Student: An exposed phenylalanine marks the site on our target, a 4Fe-4S dicluster domain-containing protein from Candidatus Bathyarchaeota archaeon.

The target: MGGGFKPYVNIDRCKGCSICVDVCPVKIFKISTSPNSRGYYYTTIVGGGCVGCRLCEYMCPDFAVYVVEDNL

The starting 89-residue minibinder: SPSIIDRIIETASRIVDGTISEEEAEEVVREAREEKDKLTPEDKKEYYKGMREIAKRLMAKEGNPEYAERMKLFMSFIREVNLIIREIP

Structure prediction before any mutation:
Amino acid sequence: MGGGFKPYVNIDRCKGCSICVDVCPVKIFKISTSPNSRGYYYTTIVGGGCVGCRLCEYMCPDFAVYVVEDNL
Amino acid sequence: SPSIIDRIIETASRIVDGTISEEEAEEVVREAREEKDKLTPEDKKEYYKGMREIAKRLMAKEGNPEYAERMKLFMSFIREVNLIIREIP
């Protein structure tokens, strides 16, 4: 069984541009309903099933979203 | 003449459409580097808005047989641009 992929969000770097929400083919991101300590609404992970495409990671202009492959 | 942000967004759009060469895209990155000290927080907001629209078009193109080739150039271009954009305050 191959490992899975998990997205992560650095909340302190995220400025809420919503690019990751729109680019994810499995739609596992939503923007938060409360701001972070710097006043930005930020990306949250609300689903599973990341397919490891890394589009969110590459398109994030603030380098807040990244994908890690789980080793088994 | 259009701003460098407008040119970046247009270039990203043309990569998705397959209507621009790697060399042309690299030239836009070089121009953006040369102008980075002139970029403002408003330019960054315009970039966010434009790239969100590109992301939607990228998803609409899924299934196109040339998609993999375009994505290779797109990801390279976007990474280089984002290294510039993150320096905007």

Tutor: All structures and binding effects here are predicted, not measured. The binder meets this site with helices 3 and 4. Residues are the binder's unless we call them the target's.

Student: What's the likely effect of Tyr48Trp + Leu58Ser? In helix 3, Tyr48 touches target Cys17 and Pro61 and hydrogen-bonds to target Asp62; Leu58 grazes target Val23, Leu55 and Met59.

Tutor: Likely a large loss in binding, with no reliable pose. Tryptophan lacks the hydroxyl and serine gives up hydrophobic surface; either could matter.

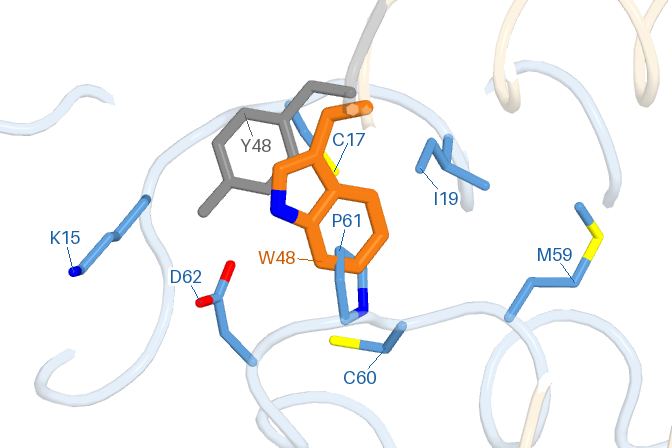
Tyr48Trp overlaid on the earlier pose, with the old side chain gray, the new orange, and target residues including Cys17, Pro61 and Asp62 blue. Dashes in these pictures mark polar contacts in a single prediction; the discussion ignores those that don't recur across predictions.

Student: Lys44, in helix 3, forms a salt bridge with target Asp62, near target Lys15. Does Lys44Arg + Tyr48Trp bind more poorly, as my colleague thinks?

Tutor: Yes, predicted binding is far poorer, and placement is uncertain. The recurring tryptophan is suspect, though it isn't tested alone.

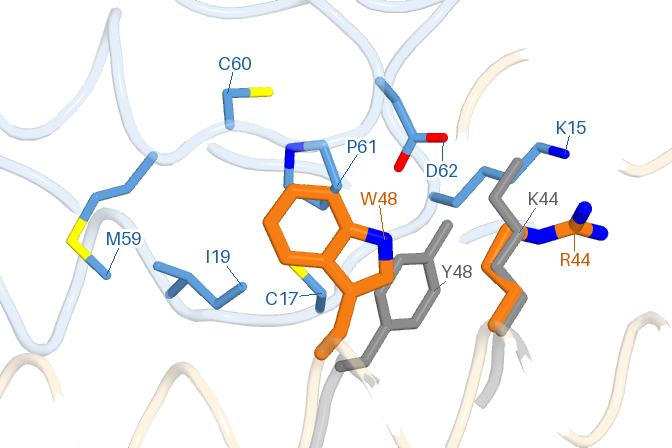
Lys44Arg + Tyr48Trp overlaid on the earlier pose, near target Lys15 and Asp62.

Student: Arg86, in helix 4, rests against target Phe63. How does Arg86Tyr look?

Tutor: Poor; modelled binding deteriorates sharply, leaving no dependable pose. Perhaps a rigid ring fits badly where flexible arginine can bend.

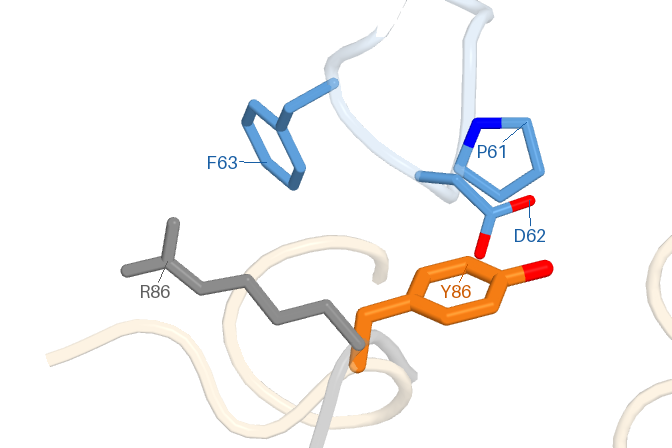
Arg86Tyr overlaid on the earlier pose, near target Phe63.

Student: What should Met75Phe + Ser76Lys + Arg79Lys do in helix 4? Met75 touches target Arg54, Leu55 and Tyr58, Arg79 touches target Tyr58, and Ser76 has no consistent partner.

Tutor: Likely weaken binding. Phe75 loses target Arg54, neither lysine engages steadily, and Ile78 leaves target Met59. The original side chains may follow this surface better.

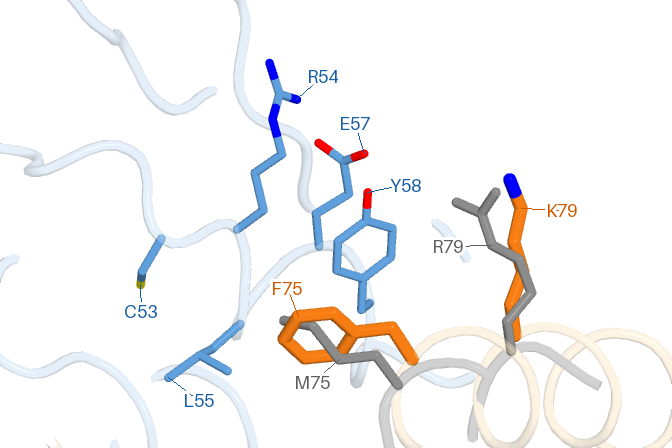
Met75Phe + Arg79Lys near target Arg54, Leu55 and Tyr58.

Student: My colleague expects weaker binding from Tyr47Phe + Met51Leu + Arg86Val. Tyr47 meets target Pro61, Met51 brushes target Ile19 and Met59, and Arg86 meets target Phe63. Your opinion?

Tutor: The prediction agrees: much weaker. Without a trustworthy pose, contacts can't apportion the blame.

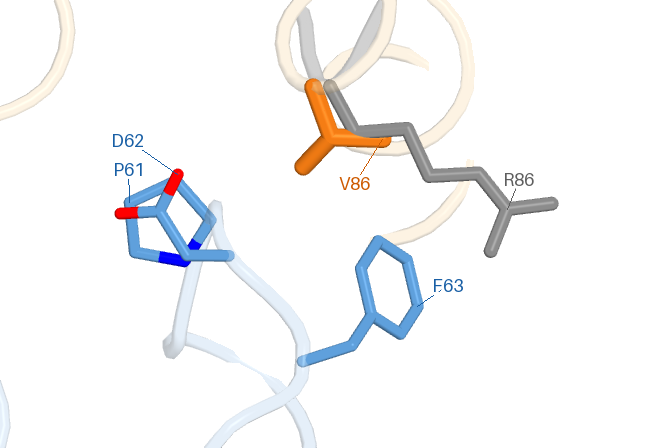
Arg86Val overlaid on the earlier pose, near target Pro61 and Phe63.

Student: How does Tyr48Phe + Ala55Leu look? Tyr48 hydrogen-bonds to target Asp62, and Ala55, in helix 3, nestles against target Asp22, Val23 and Met59.

Tutor: Very poor for predicted binding, with no settled pose. Phenylalanine cannot make that hydrogen bond, and leucine may overfill alanine's space.

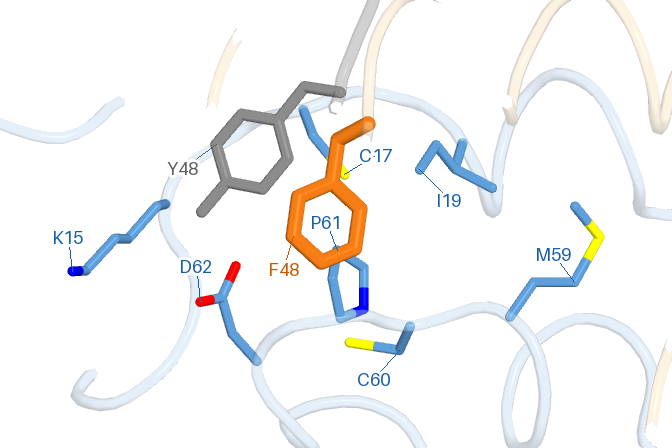
Tyr48Phe overlaid on the earlier pose, near target Pro61 and Asp62.

Student: What's the likely effect of Arg86Ala, trimming the side chain beside target Phe63?

Tutor: Likely no real change, so the starting design remains the current lead. Alanine still touches that ring, suggesting arginine's charge is dispensable.

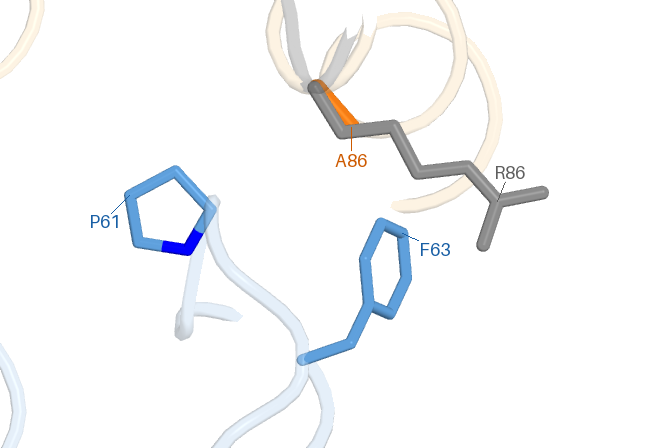
Arg86Ala near target Pro61 and Phe63.

Student: Is Met51Val + Ala55Phe weaker, as my colleague suspects? Met51 skims target Ile19 and Met59; Ala55 adjoins target Asp22, Val23 and Met59.

Tutor: Yes, computed binding is far weaker, with no convincing placement. The ring may crowd the target, though valine could contribute.

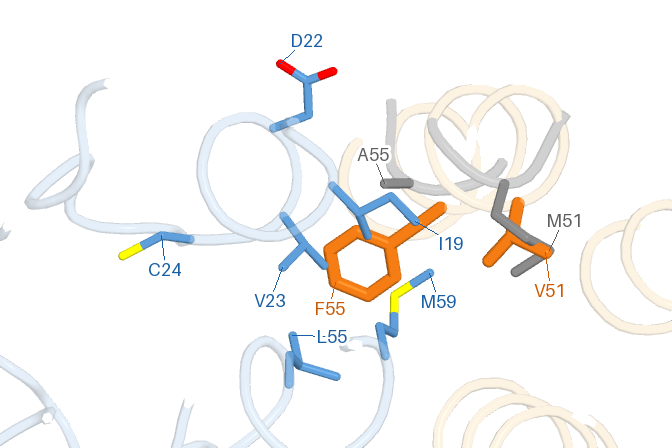
Met51Val + Ala55Phe overlaid on the earlier pose, near target Ile19, Val23 and Met59.

Student: How does Val16Ile look? Val16, in helix 1, has no stable target contact.

Tutor: Promising: predicted binding improves, and this becomes the current lead. Ile16 also stays off the target, and Ala55 loses target Met59, so contacts don't explain the gain.

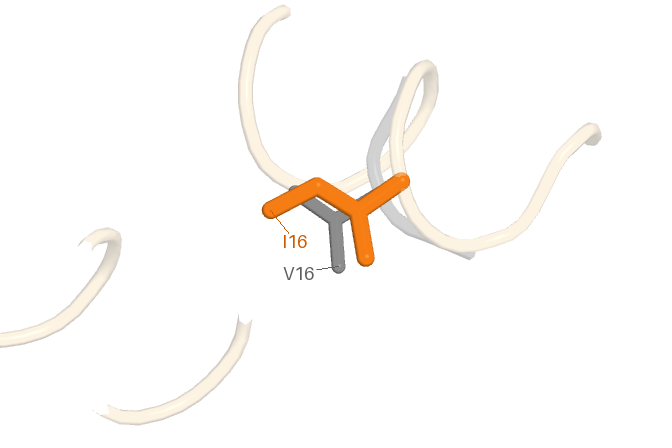
Val16Ile, with no target residue close enough to draw.

Student: What should Arg52Phe do? Arg52, in helix 3, lies against target Ser18 and Ile19 and forms a salt bridge with target Asp22.

Tutor: Likely cause a large loss. No reliable pose emerges, plausibly because phenylalanine cannot pair with that carboxylate.

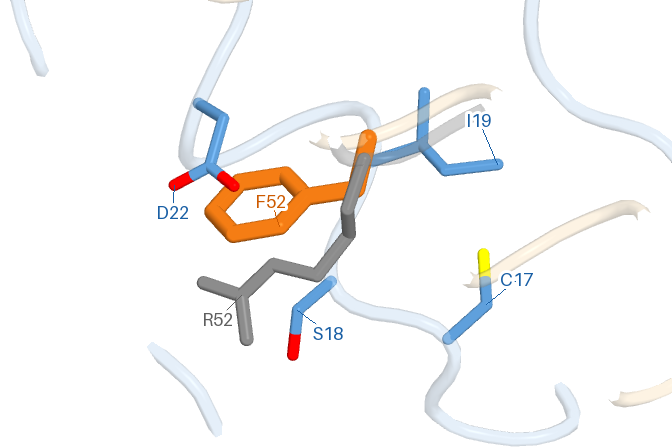
Arg52Phe overlaid on the earlier pose, near target Ser18, Ile19 and Asp22.

Student: Asn82, in helix 4, hydrogen-bonds to target Tyr58's backbone and touches target Pro61 and Phe63. Is my colleague justified in expecting Asn82Phe to bind worse?

Tutor: Yes, far worse in the model. Phe82 touches target Tyr58 and Phe63, but the hydrogen bond goes, as do Lys44's salt bridge and Tyr47's contact with target Pro61. This spot apparently suits a small polar group.

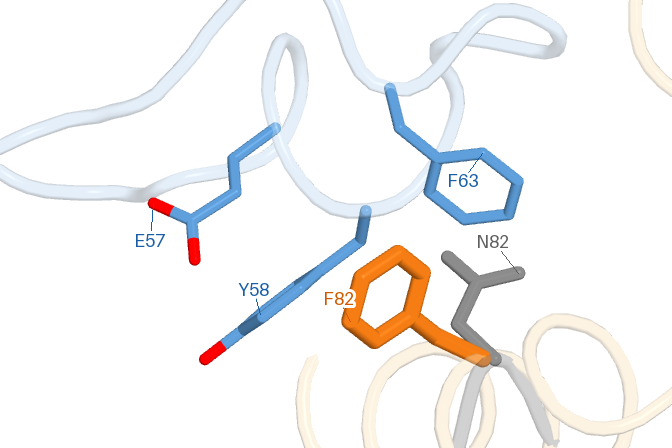
Asn82Phe near target Tyr58 and Phe63, with the old binder overlaid on the new pose.

Student: How does Met59Leu + Tyr67Phe look? The binder's Met59, in helix 3, touches target Val23 and Pro25; Tyr67, in helix 4, has no regular target partner.

Tutor: Promising: computed binding improves, making this the current lead. Leu59 adds target Cys24, Ala55 regains target Met59, and Met71 meets target Leu55, although Ile78 loses target Met59. Branched leucine may fit this nonpolar patch better, but Phe67 could contribute.

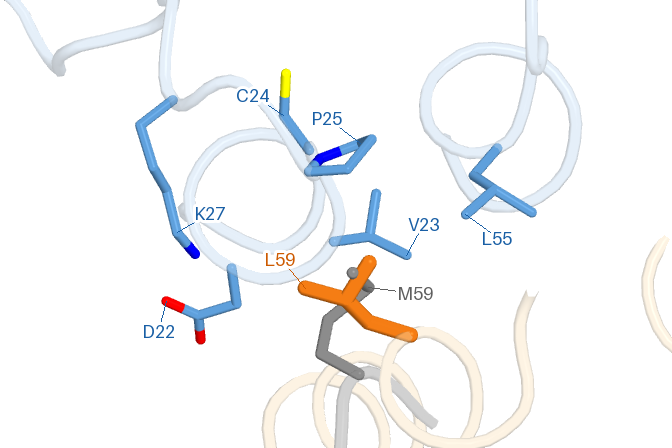
Met59Leu near target Val23, Cys24 and Pro25.

Student: What's the likely effect of Lys44Arg + Glu53Lys + Arg86Ala? Lys44 pairs with target Asp62, Glu53 in helix 3 lacks lasting target contact, and Arg86 touches target Phe63.

Tutor: Likely a gain, and all three join the current lead. Arg44 gives up the salt bridge and lies against target Lys15 despite their like charges. Lys53 finds no steady partner, and Ala86 keeps target Phe63. These contacts leave the improvement unexplained.

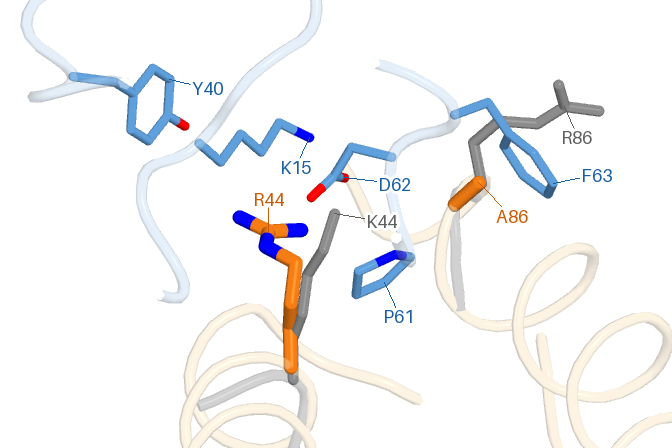
Lys44Arg + Arg86Ala near target Lys15, Asp62 and Phe63.

Student: My colleague thinks Arg44Lys + Leu59Met + Leu83Lys binds more poorly. Arg44 touches target Lys15, Leu59 target Val23 through Pro25, and Leu83, in helix 4, target Phe63. Do you agree?

Tutor: Yes, predicted binding falls. The salt bridge returns, but the binder's Met59 misses target Cys24, and Lys83 hardly reaches target Phe63. Lost hydrophobic packing may outweigh the recovered pairing.

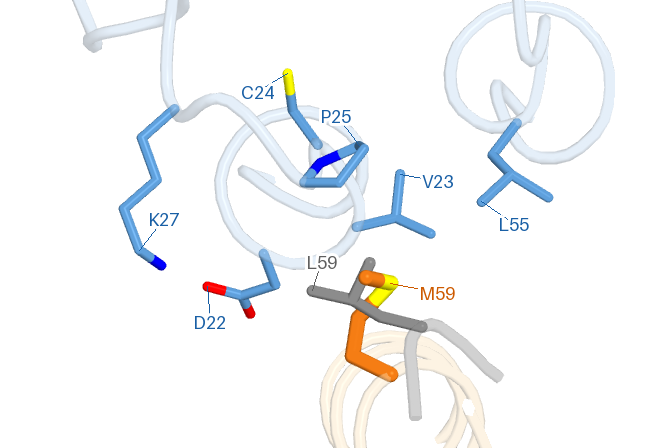
Leu59Met near target Val23, Cys24 and Pro25.

Student: How does Tyr47Phe + Ala55Val + Glu62Met look? Tyr47 touches target Pro61; Ala55 target Asp22, Val23 and Met59; and loop residue Glu62 target Cys53 and Leu55.

Tutor: Poor; expected binding deteriorates greatly. Phe47 keeps its contact, but Val55 loses target Met59 and Met62 loses target Cys53. Neighbouring contacts also go, so valine may wedge helix 3 away.

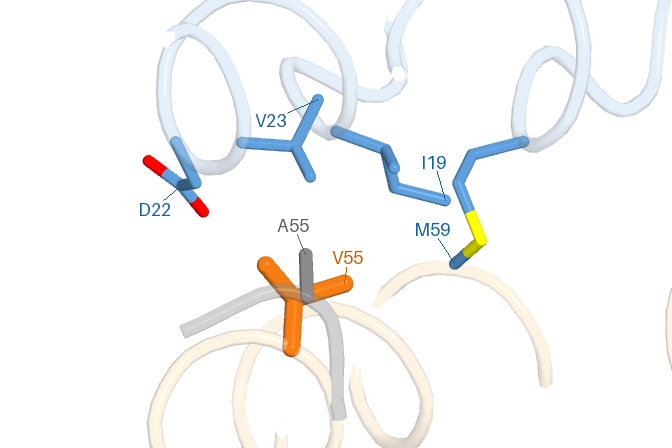
Ala55Val near target Asp22, Val23 and Met59.

Student: What should Ala55Gln + Lys56Arg + Phe74Tyr do? Ala55 occupies that same niche, Lys56 touches target Asp22, and Phe74, in helix 4, touches target Met59.

Tutor: Likely bring a large loss. Arg56 gains a salt bridge to target Asp22 and Tyr74 keeps its partner, but Gln55 now meets target Ile19 and Val23, while Met51, Leu59 and Glu62 shed contacts. Crowding at position 55 is again plausible.

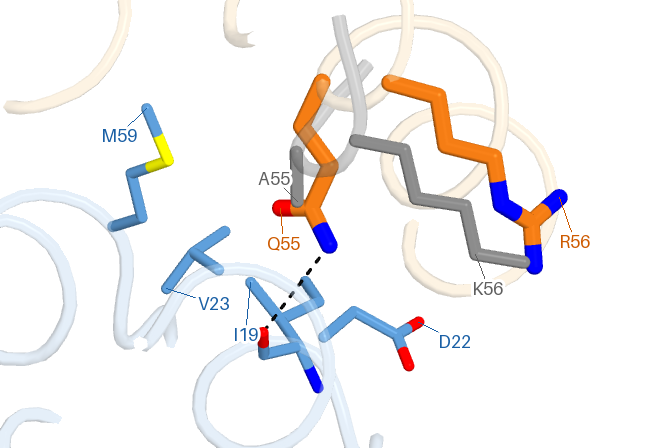
Ala55Gln + Lys56Arg near target Ile19, Asp22 and Val23.

Student: Is Arg52Ile + Leu58Tyr + Leu83Lys weaker, as my colleague supposes? Arg52 pairs with target Asp22, Leu58 touches target Met59, and Leu83 target Phe63.

Tutor: Yes, this candidate is predicted to be much weaker. The pose shifts: Ile52 meets target Ile19 and Val23, Tyr58 meets target Leu55, and Lys83 only grazes target Phe63. Losing the salt bridge probably contributes.

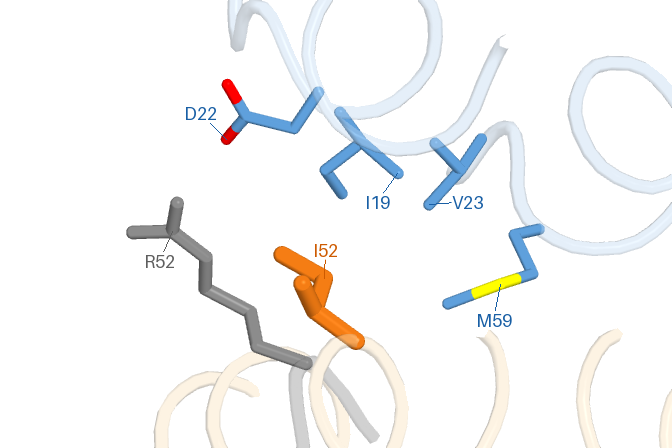
Arg52Ile near target Ile19, Asp22 and Val23, with the old binder overlaid on the new pose.

Student: Which candidate is best overall?

Tutor: The one carrying Val16Ile + Lys44Arg + Glu53Lys + Met59Leu + Tyr67Phe + Arg86Ala. It is predicted to bind far better than the start, with a confidently modelled interface.

Its sequence: SPSIIDRIIETASRIIDGTISEEEAEEVVREAREEKDKLTPEDRKEYYKGMRKIAKRLLAKEGNPEFAERMKLFMSFIREVNLIIAEIP

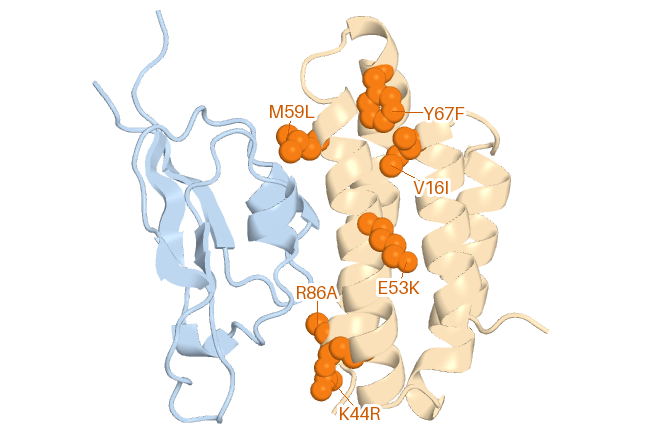
The final complex, with the target pale blue, the binder pale orange, and side chains differing from the start as orange spheres.

Student: So what does this target want from a binder?

Tutor: The predictions favor three polar anchors: positive Arg52 against target Asp22, Tyr48 hydrogen-bonding to target Asp62, and compact Asn82 reaching the target backbone, at Met59 in the final design.

Around them, they favor hydrophobic packing: Leu59 on target Val23 through Pro25, Leu58 and Phe74 on target Met59, Met75 on target Tyr58, Tyr47 on target Pro61, and Leu83 on target Phe63. Alanine suffices at 86, and the salt bridge from 44 appears optional.

They argue against aromatic rings at 52, 82 and 86. They also favor keeping Tyr48, Leu83 and the small Ala55, though those replacements all come alongside other changes, making the evidence less direct.